# A minibinder against a LuxR-type domain from Hafnia paralvei

A helix-borne phenylalanine, flanked by aliphatic and charged side chains, marked the binding site on the target, an HTH LuxR-type domain-containing protein from Hafnia paralvei. Nothing was measured in a lab: every structure and outcome here was computed.

Target sequence: MKKTTNLSYALSICAIEHKLSATELKIISFIANGVSLTEVSRITQRSIKTLSTHKRSAYVKIGVESDVGFIHYLYAINFILNEESPST

Starting binder, 75 residues: NSNLSPAEARRLFERQARKAMKEVRKTVRRMKKEGKSEAEIKAAAEEIVRKYVTNEELANILVGMAIDDVEEELA

Modelled complex:
Amino acid sequence: MKKTTNLSYALSICAIEHKLSATELKIISFIANGVSLTEVSRITQRSIKTLSTHKRSAYVKIGVESDVGFIHYLYAINFILNEESPST
Amino acid sequence: NSNLSPAEARRLFERQARKAMKEVRKTVRRMKKEGKSEAEIKAAAEEIVRKYVTNEELANILVGMAIDDVEEELA
Repeated sequence: MKKTTNLSYALSICAIEHKLSATELKIISFIANGVSLTEVSRITQRSIKTLSTHKRSAYVKIGVESDVGFIHYLYAINFILNEESPST
Repeated sequence: NSNLSPAEARRLFERQARKAMKEVRKTVRRMKKEGKSEAEIKAAAEEIVRKYVTNEELANILVGMAIDDVEEELA
């Protein structure tokens, strides 16, 4: 049985809670993994404008205004998850 | 190679991921035209990306994006 990483799990929870589209989830998952929209644009050949629109749409659904706010949001999810599974 | 700086590692990732995306899209496009199943296409895409990208989470995202790209192109 393979263990889902904390980051991947937090992103899943985020997507379910805020009803993100599959595209929205993929784009913010790059951000969470430290890949900038400029890098995503170069890798995927999608326009930066399109990527930015999807990112902003996701952030509106989540209720965050910035990449920093988004990362803090994911950190808060991870903290709650670790608190609800205390070591024995 | 194993002594890459963080900046060098980031540039290598970008180059490898771009190569992966080009090869995956080409293969997915071909397989969709051949009428292959969604499962067959996903498996082939995953195999290609693993040749270039070691980070499992990023590899999975790239597979999904490559398939989405081809589907949007063909729509």

That phenylalanine was the target's Phe30, against which lay Leu58, Ile61, Leu62 and Met65 of binder helix 3. Binder helix 1 covered target Val35 and Ile43. Salt bridges reached target Glu39 and Arg42 from helix 1, and target Lys26 and Arg46 from helix 3. All mutations were in the binder, and each design was made from and compared with the working design, the best so far.

## The Phe30 patch and its charged rim

The Glu14→Arg, Ala39→Glu and Leu58→Lys mutations severely compromised predicted affinity, leaving no reliable pose. Binder Ala39 had made no lasting contact, but Glu14 had paired with target Arg42, and Leu58 had rested on target Phe30, Asn33 and Val35. Charge repulsion at 14 or a charge on the hydrophobic patch could each explain the loss.

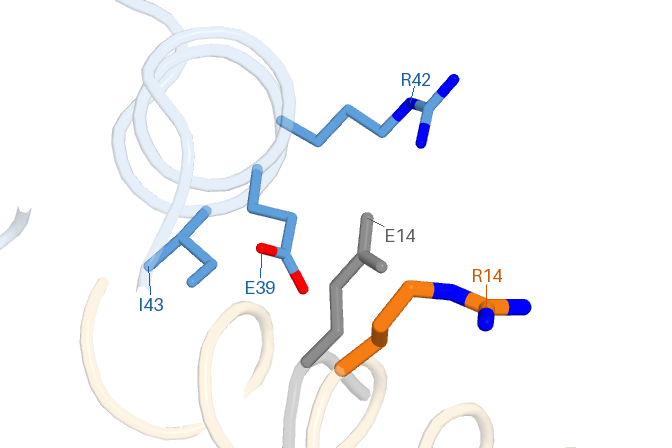
Glu14→Arg laid onto the earlier pose near target Glu39, Arg42 and Ile43, with the old side chain gray, the new one orange and target residues blue. Each close-up shows one of several predicted models, with close polar atoms joined by dashes; the description keeps to bonds found in a majority of the models.

After Ile41→Met and Ile67→Met, predicted affinity was level with the working design. Neither position steadily touched the target before or after, although binder Arg25 lost its hydrogen bond to target Gln45. The starting binder was kept.

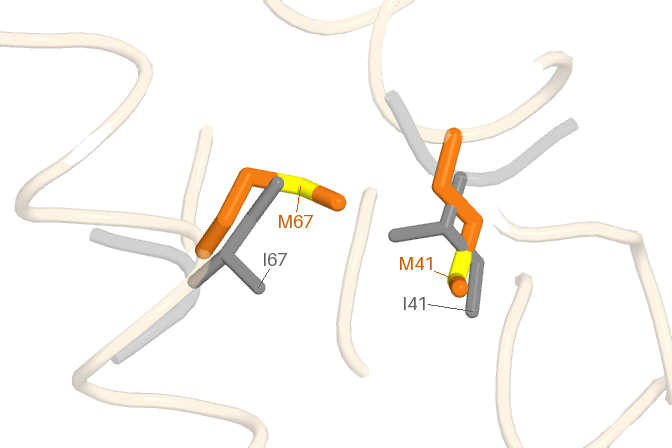
Ile41→Met and Ile67→Met, with no target residue near enough to draw.

With Gly64→Phe and Asp68→Tyr, modelled engagement fell sharply, and no pose was trustworthy. Gly64 had only grazed target Lys26, while Asp68 had formed a salt bridge with it. The aromatic rings may have crowded that lysine, besides removing its charged partner.

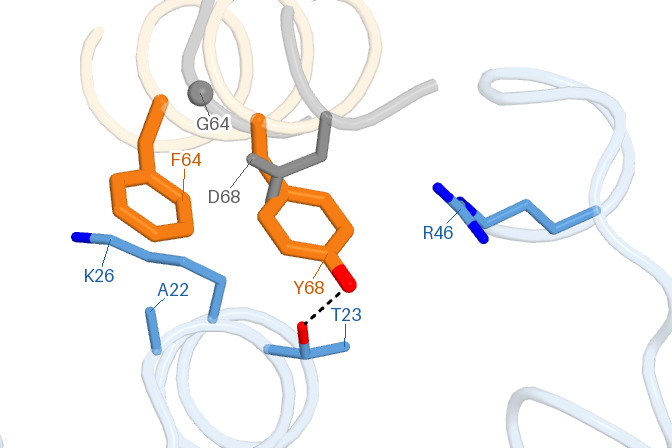
Asp68→Tyr and Gly64→Phe near target Ala22, Thr23, Lys26 and Arg46.

Arg10→Leu, Arg25→Met and Ile61→Leu had essentially no net effect on predicted binding. Leu10 gave up the salt bridge to target Glu39, Met25 traded hydrogen bonds to target Thr44 and Gln45 for packing on Gln45, and binder Arg18 gained contact with target Ile43. Leu61 covered target Lys26, Ser29 and Phe30 as isoleucine had. Those polar links seemed dispensable here, but the design was not adopted.

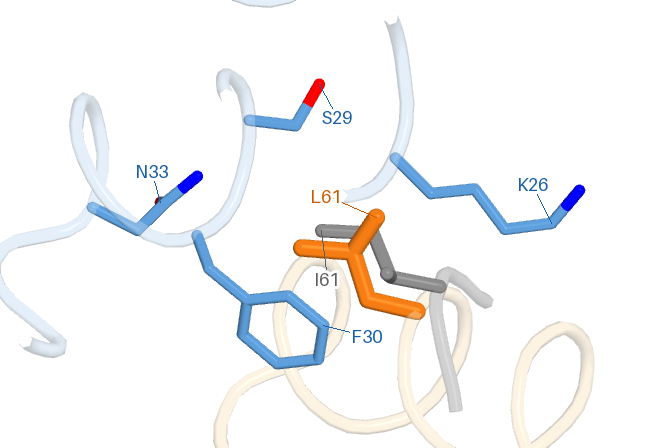
Ile61→Leu beside target Lys26, Ser29, Phe30 and Asn33.

The complex bearing Arg10→Thr and Ala17→Asn was predicted to be far looser, with no dependable pose. Since the previous design had tolerated losing Arg10's salt bridge, suspicion fell on Asn17, a larger, polar group where alanine had sat against target Ile43. Neither mutation was tested alone.

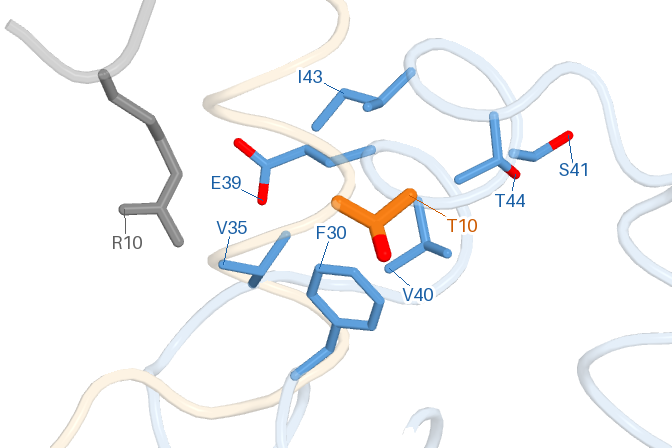
Arg10→Thr laid onto the earlier pose, with target residues including Val35, Glu39 and Ile43.

## The Ser8–Asn33 edge and helix 3

In the Tyr52→Glu, Glu57→Tyr and Ile67→Met variant, predicted recognition was better, and this became the working design. Positions 52 and 67 stayed off the interface, whereas Tyr57 kept glutamate's contact with target Ser8 and also reached Asn33.

Helix 1's contacts shifted too. Binder Arg10 met target Gly34, Phe13 exchanged target Ile43 for Phe30, and Arg18 paired with target Glu39. Binder Glu14 lost its salt bridge to target Arg42, and Arg25 its hydrogen bond to target Thr44. The ring's wider reach may have helped, but its share was not isolated.

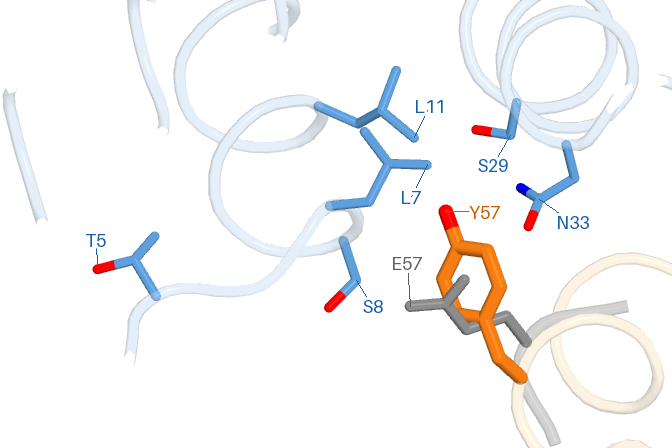
Glu57→Tyr among target residues including Ser8, Leu11 and Asn33.

The Arg10→Met and Tyr57→Phe mutations greatly weakened predicted affinity. Met10 only brushed target Gly34, where arginine had packed, while Phe57 kept target Ser8 and Asn33 and added Thr4 and Leu11. These contacts did not explain so large a drop.

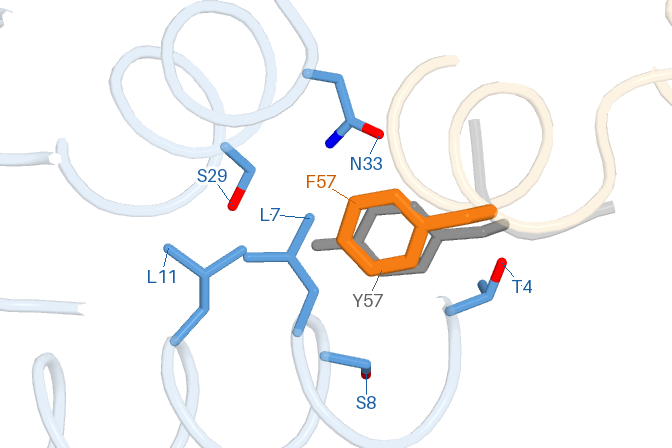
Tyr57→Phe near target Thr4, Ser8, Leu11 and Asn33.

After Phe13→Ser, Tyr57→Gln and Leu58→His, the binder showed a large predicted loss in affinity and no credible pose. Phe13 had covered target Phe30 and Val35, Tyr57 target Ser8 and Asn33, and Leu58 that same asparagine. More polar replacements probably removed too much hydrophobic packing.

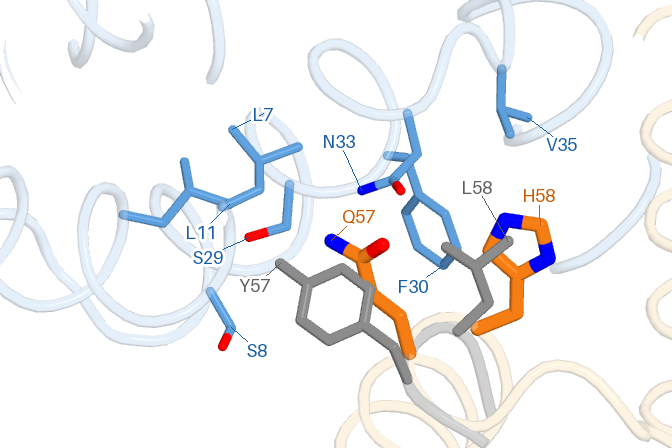
Tyr57→Gln and Leu58→His laid onto the earlier pose near target Ser8, Phe30, Asn33 and Val35.

With Tyr57→Leu, Leu62→Ile and Asp68→Trp, computed engagement was much reduced and the pose became uncertain. Tyr57's ring was gone from target Ser8 and Asn33, and Leu62 had only skimmed target Phe30 and Ile43. Tryptophan could not replace Asp68's salt bridge to target Lys26, one plausible cause.

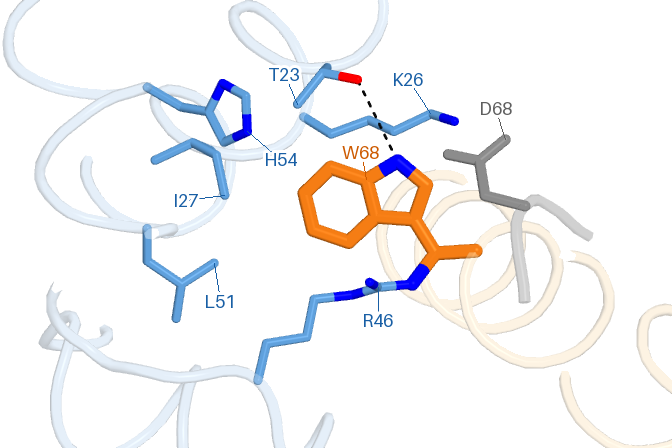
Asp68→Trp with target residues including Thr23, Lys26 and Arg46.

The predicted effect of Tyr57→Arg and Asp68→Glu on binding was favorable, and both entered the working design. Arg57 made only light contact with target Ser8 and Asn33. Glu68, one methylene longer than aspartate, kept the bridge to target Lys26, added one to Arg46 and hydrogen-bonded to Thr23.

Binder Arg10, Phe13 and Glu14 regained their links to target Glu39, Ile43 and Arg42, respectively, while Arg18 lost its salt bridge and Arg25 a backbone hydrogen bond. The longer acid was the likeliest contributor, though it was never tested alone.

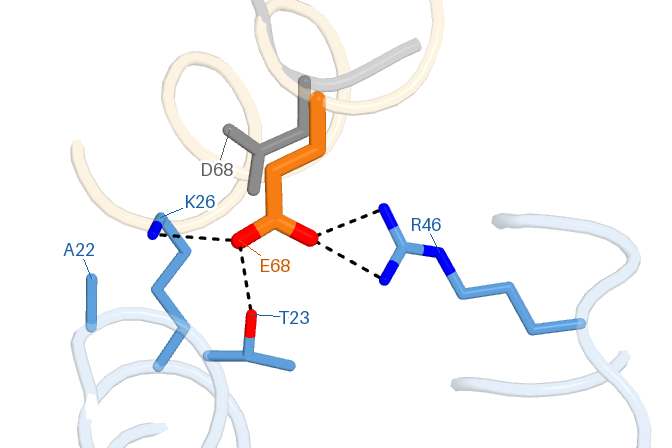
Asp68→Glu beside target Ala22, Thr23, Lys26 and Arg46.

## The surface from Lys26 to Arg46

The complex with Glu14→Pro, Asn60→Asp and Asp69→Ser was predicted to be looser. Pro14 lost the salt bridge to target Arg42 and may have disturbed helix 1, while position 60 remained out of contact. Ser69 gave up the bridge to target Arg46, which binder Glu72 took over. Binder Arg10, Leu62 and Met65 also lost contacts, so the damage appeared widespread.

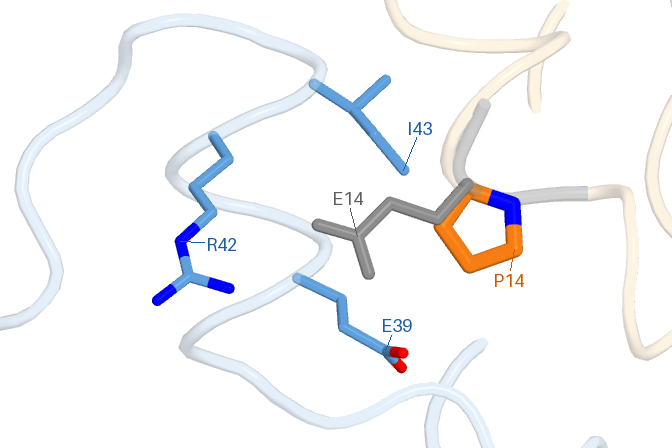
Glu14→Pro near target Glu39, Arg42 and Ile43.

In the Ile61→Gln and Glu68→Tyr variant, predicted recognition was far poorer, without a convincing pose. A polar amide replaced the isoleucine on target Lys26, Ser29 and Phe30, and tyrosine removed the charge pairing with target Lys26 and Arg46. Either might have sufficed.

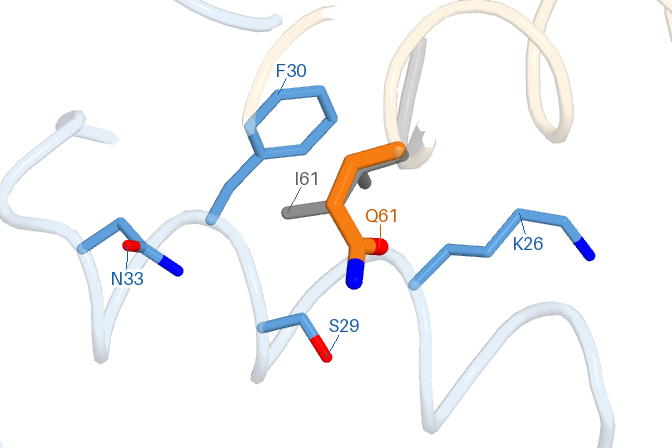
Ile61→Gln laid onto the earlier pose beside target Lys26, Ser29, Phe30 and Asn33.

The Ala17→Ile and Ile61→Asn mutations sharply cut predicted affinity, and no clear pose emerged. Isoleucine may have been too bulky against target Ile43, and asparagine too short and polar to cover target Phe30, where leucine had been tolerated.

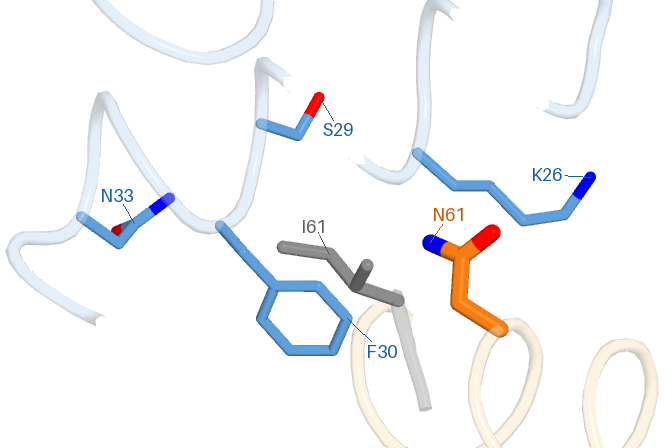
Ile61→Asn laid onto the earlier pose beside target Lys26, Ser29, Phe30 and Asn33.

After Arg25→Trp, Arg57→Tyr and Met65→Asp, predicted affinity dropped steeply, with no reliable pose. Arg25 had lain against target Gln45, and Tyr57 had served in an earlier working design. Asp65 was the main suspect, putting a short, charged group where methionine had spanned target Lys26, Phe30, Thr44 and Arg46.

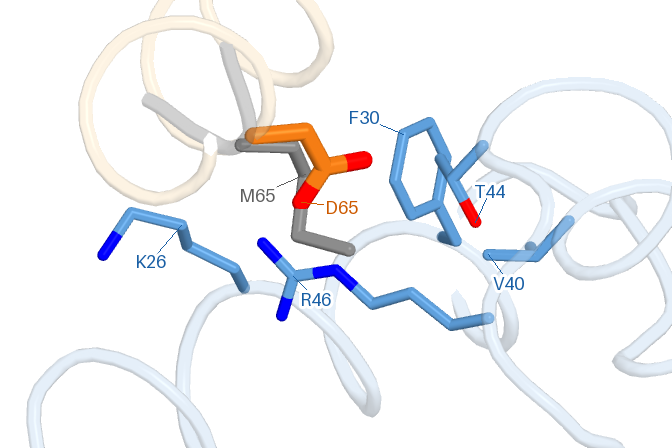
Met65→Asp laid onto the earlier pose near target Lys26, Phe30, Thr44 and Arg46.

With Ala17→Ile, Arg18→Tyr and Arg57→Thr, modelled engagement was greatly reduced, and the binder docked differently. Positions 17 and 18 left target Ile43 for the area of Ile80, and position 57 moved from target Ser8 and Asn33 to Ile16. Crowding at 17 may again have disfavored the original site.

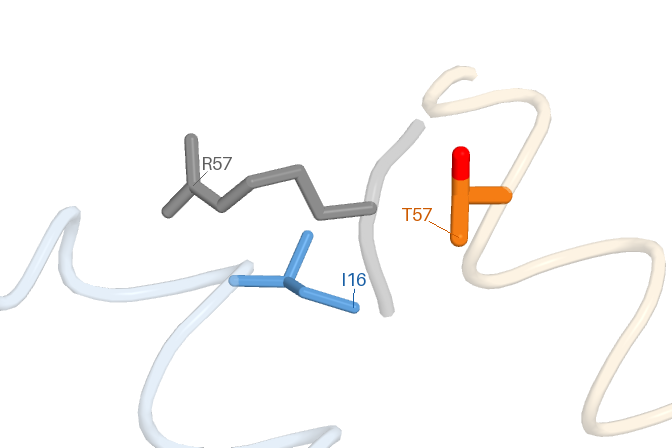
Arg57→Thr near target Ile16, with the old binder laid onto the new pose.

Arg57→Ser and Glu68→Tyr had a strongly unfavorable predicted effect on binding, leaving the pose unresolved. Arg57's contacts had been light, whereas Glu68 had engaged target Thr23, Lys26 and Arg46. Losing the acid was the likelier cause, since every design with an aromatic residue at 68 had fared badly.

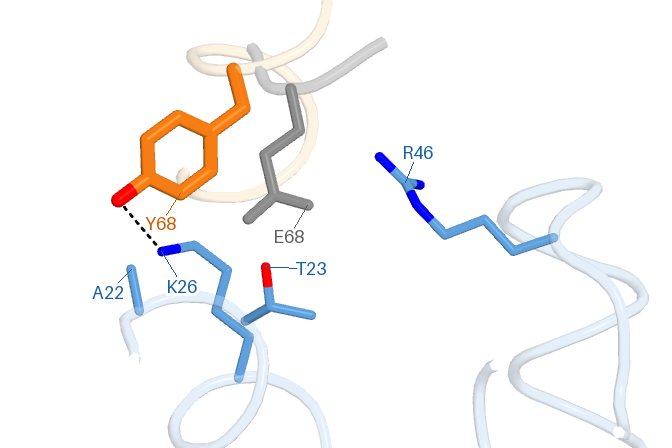
Glu68→Tyr near target Ala22, Thr23, Lys26 and Arg46.

## The whole interface

The best design carried Tyr52→Glu, Glu57→Arg, Ile67→Met and Asp68→Glu. It was predicted to bind far better than the starting binder, with a confidently modelled interface.

Best design: NSNLSPAEARRLFERQARKAMKEVRKTVRRMKKEGKSEAEIKAAAEEIVRKEVTNERLANILVGMAMEDVEEELA

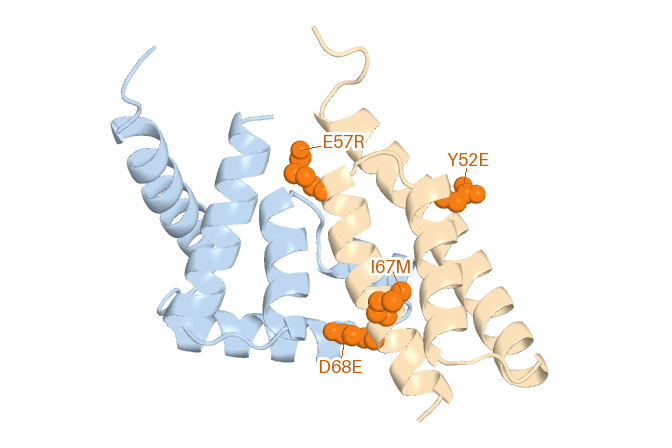
The whole complex, with the target pale blue, the binder pale orange and side chains that differ from the start as orange spheres.

The predictions favored a hydrophobic center, with binder Phe13, Leu58, Ile61, Leu62 and Met65 around target Phe30, and a small Ala17 beside Met21 on target Ile43. Leucine also fitted at 61. At the rim they favored acids: Glu68 reaching target Lys26 and Arg46, Asp69 on Arg46, and Glu14 on Arg42. Binder Arg10 and Arg25 seemed less essential, and working designs had held glutamate, tyrosine or arginine at 57.

Because mutations always came in groups, the cautions remained inferences. The predictions argued against polar or charged residues at 13, 58, 61 and 65, larger side chains at 17, proline at 14, and aromatic rings at 64 or in place of the acid at 68.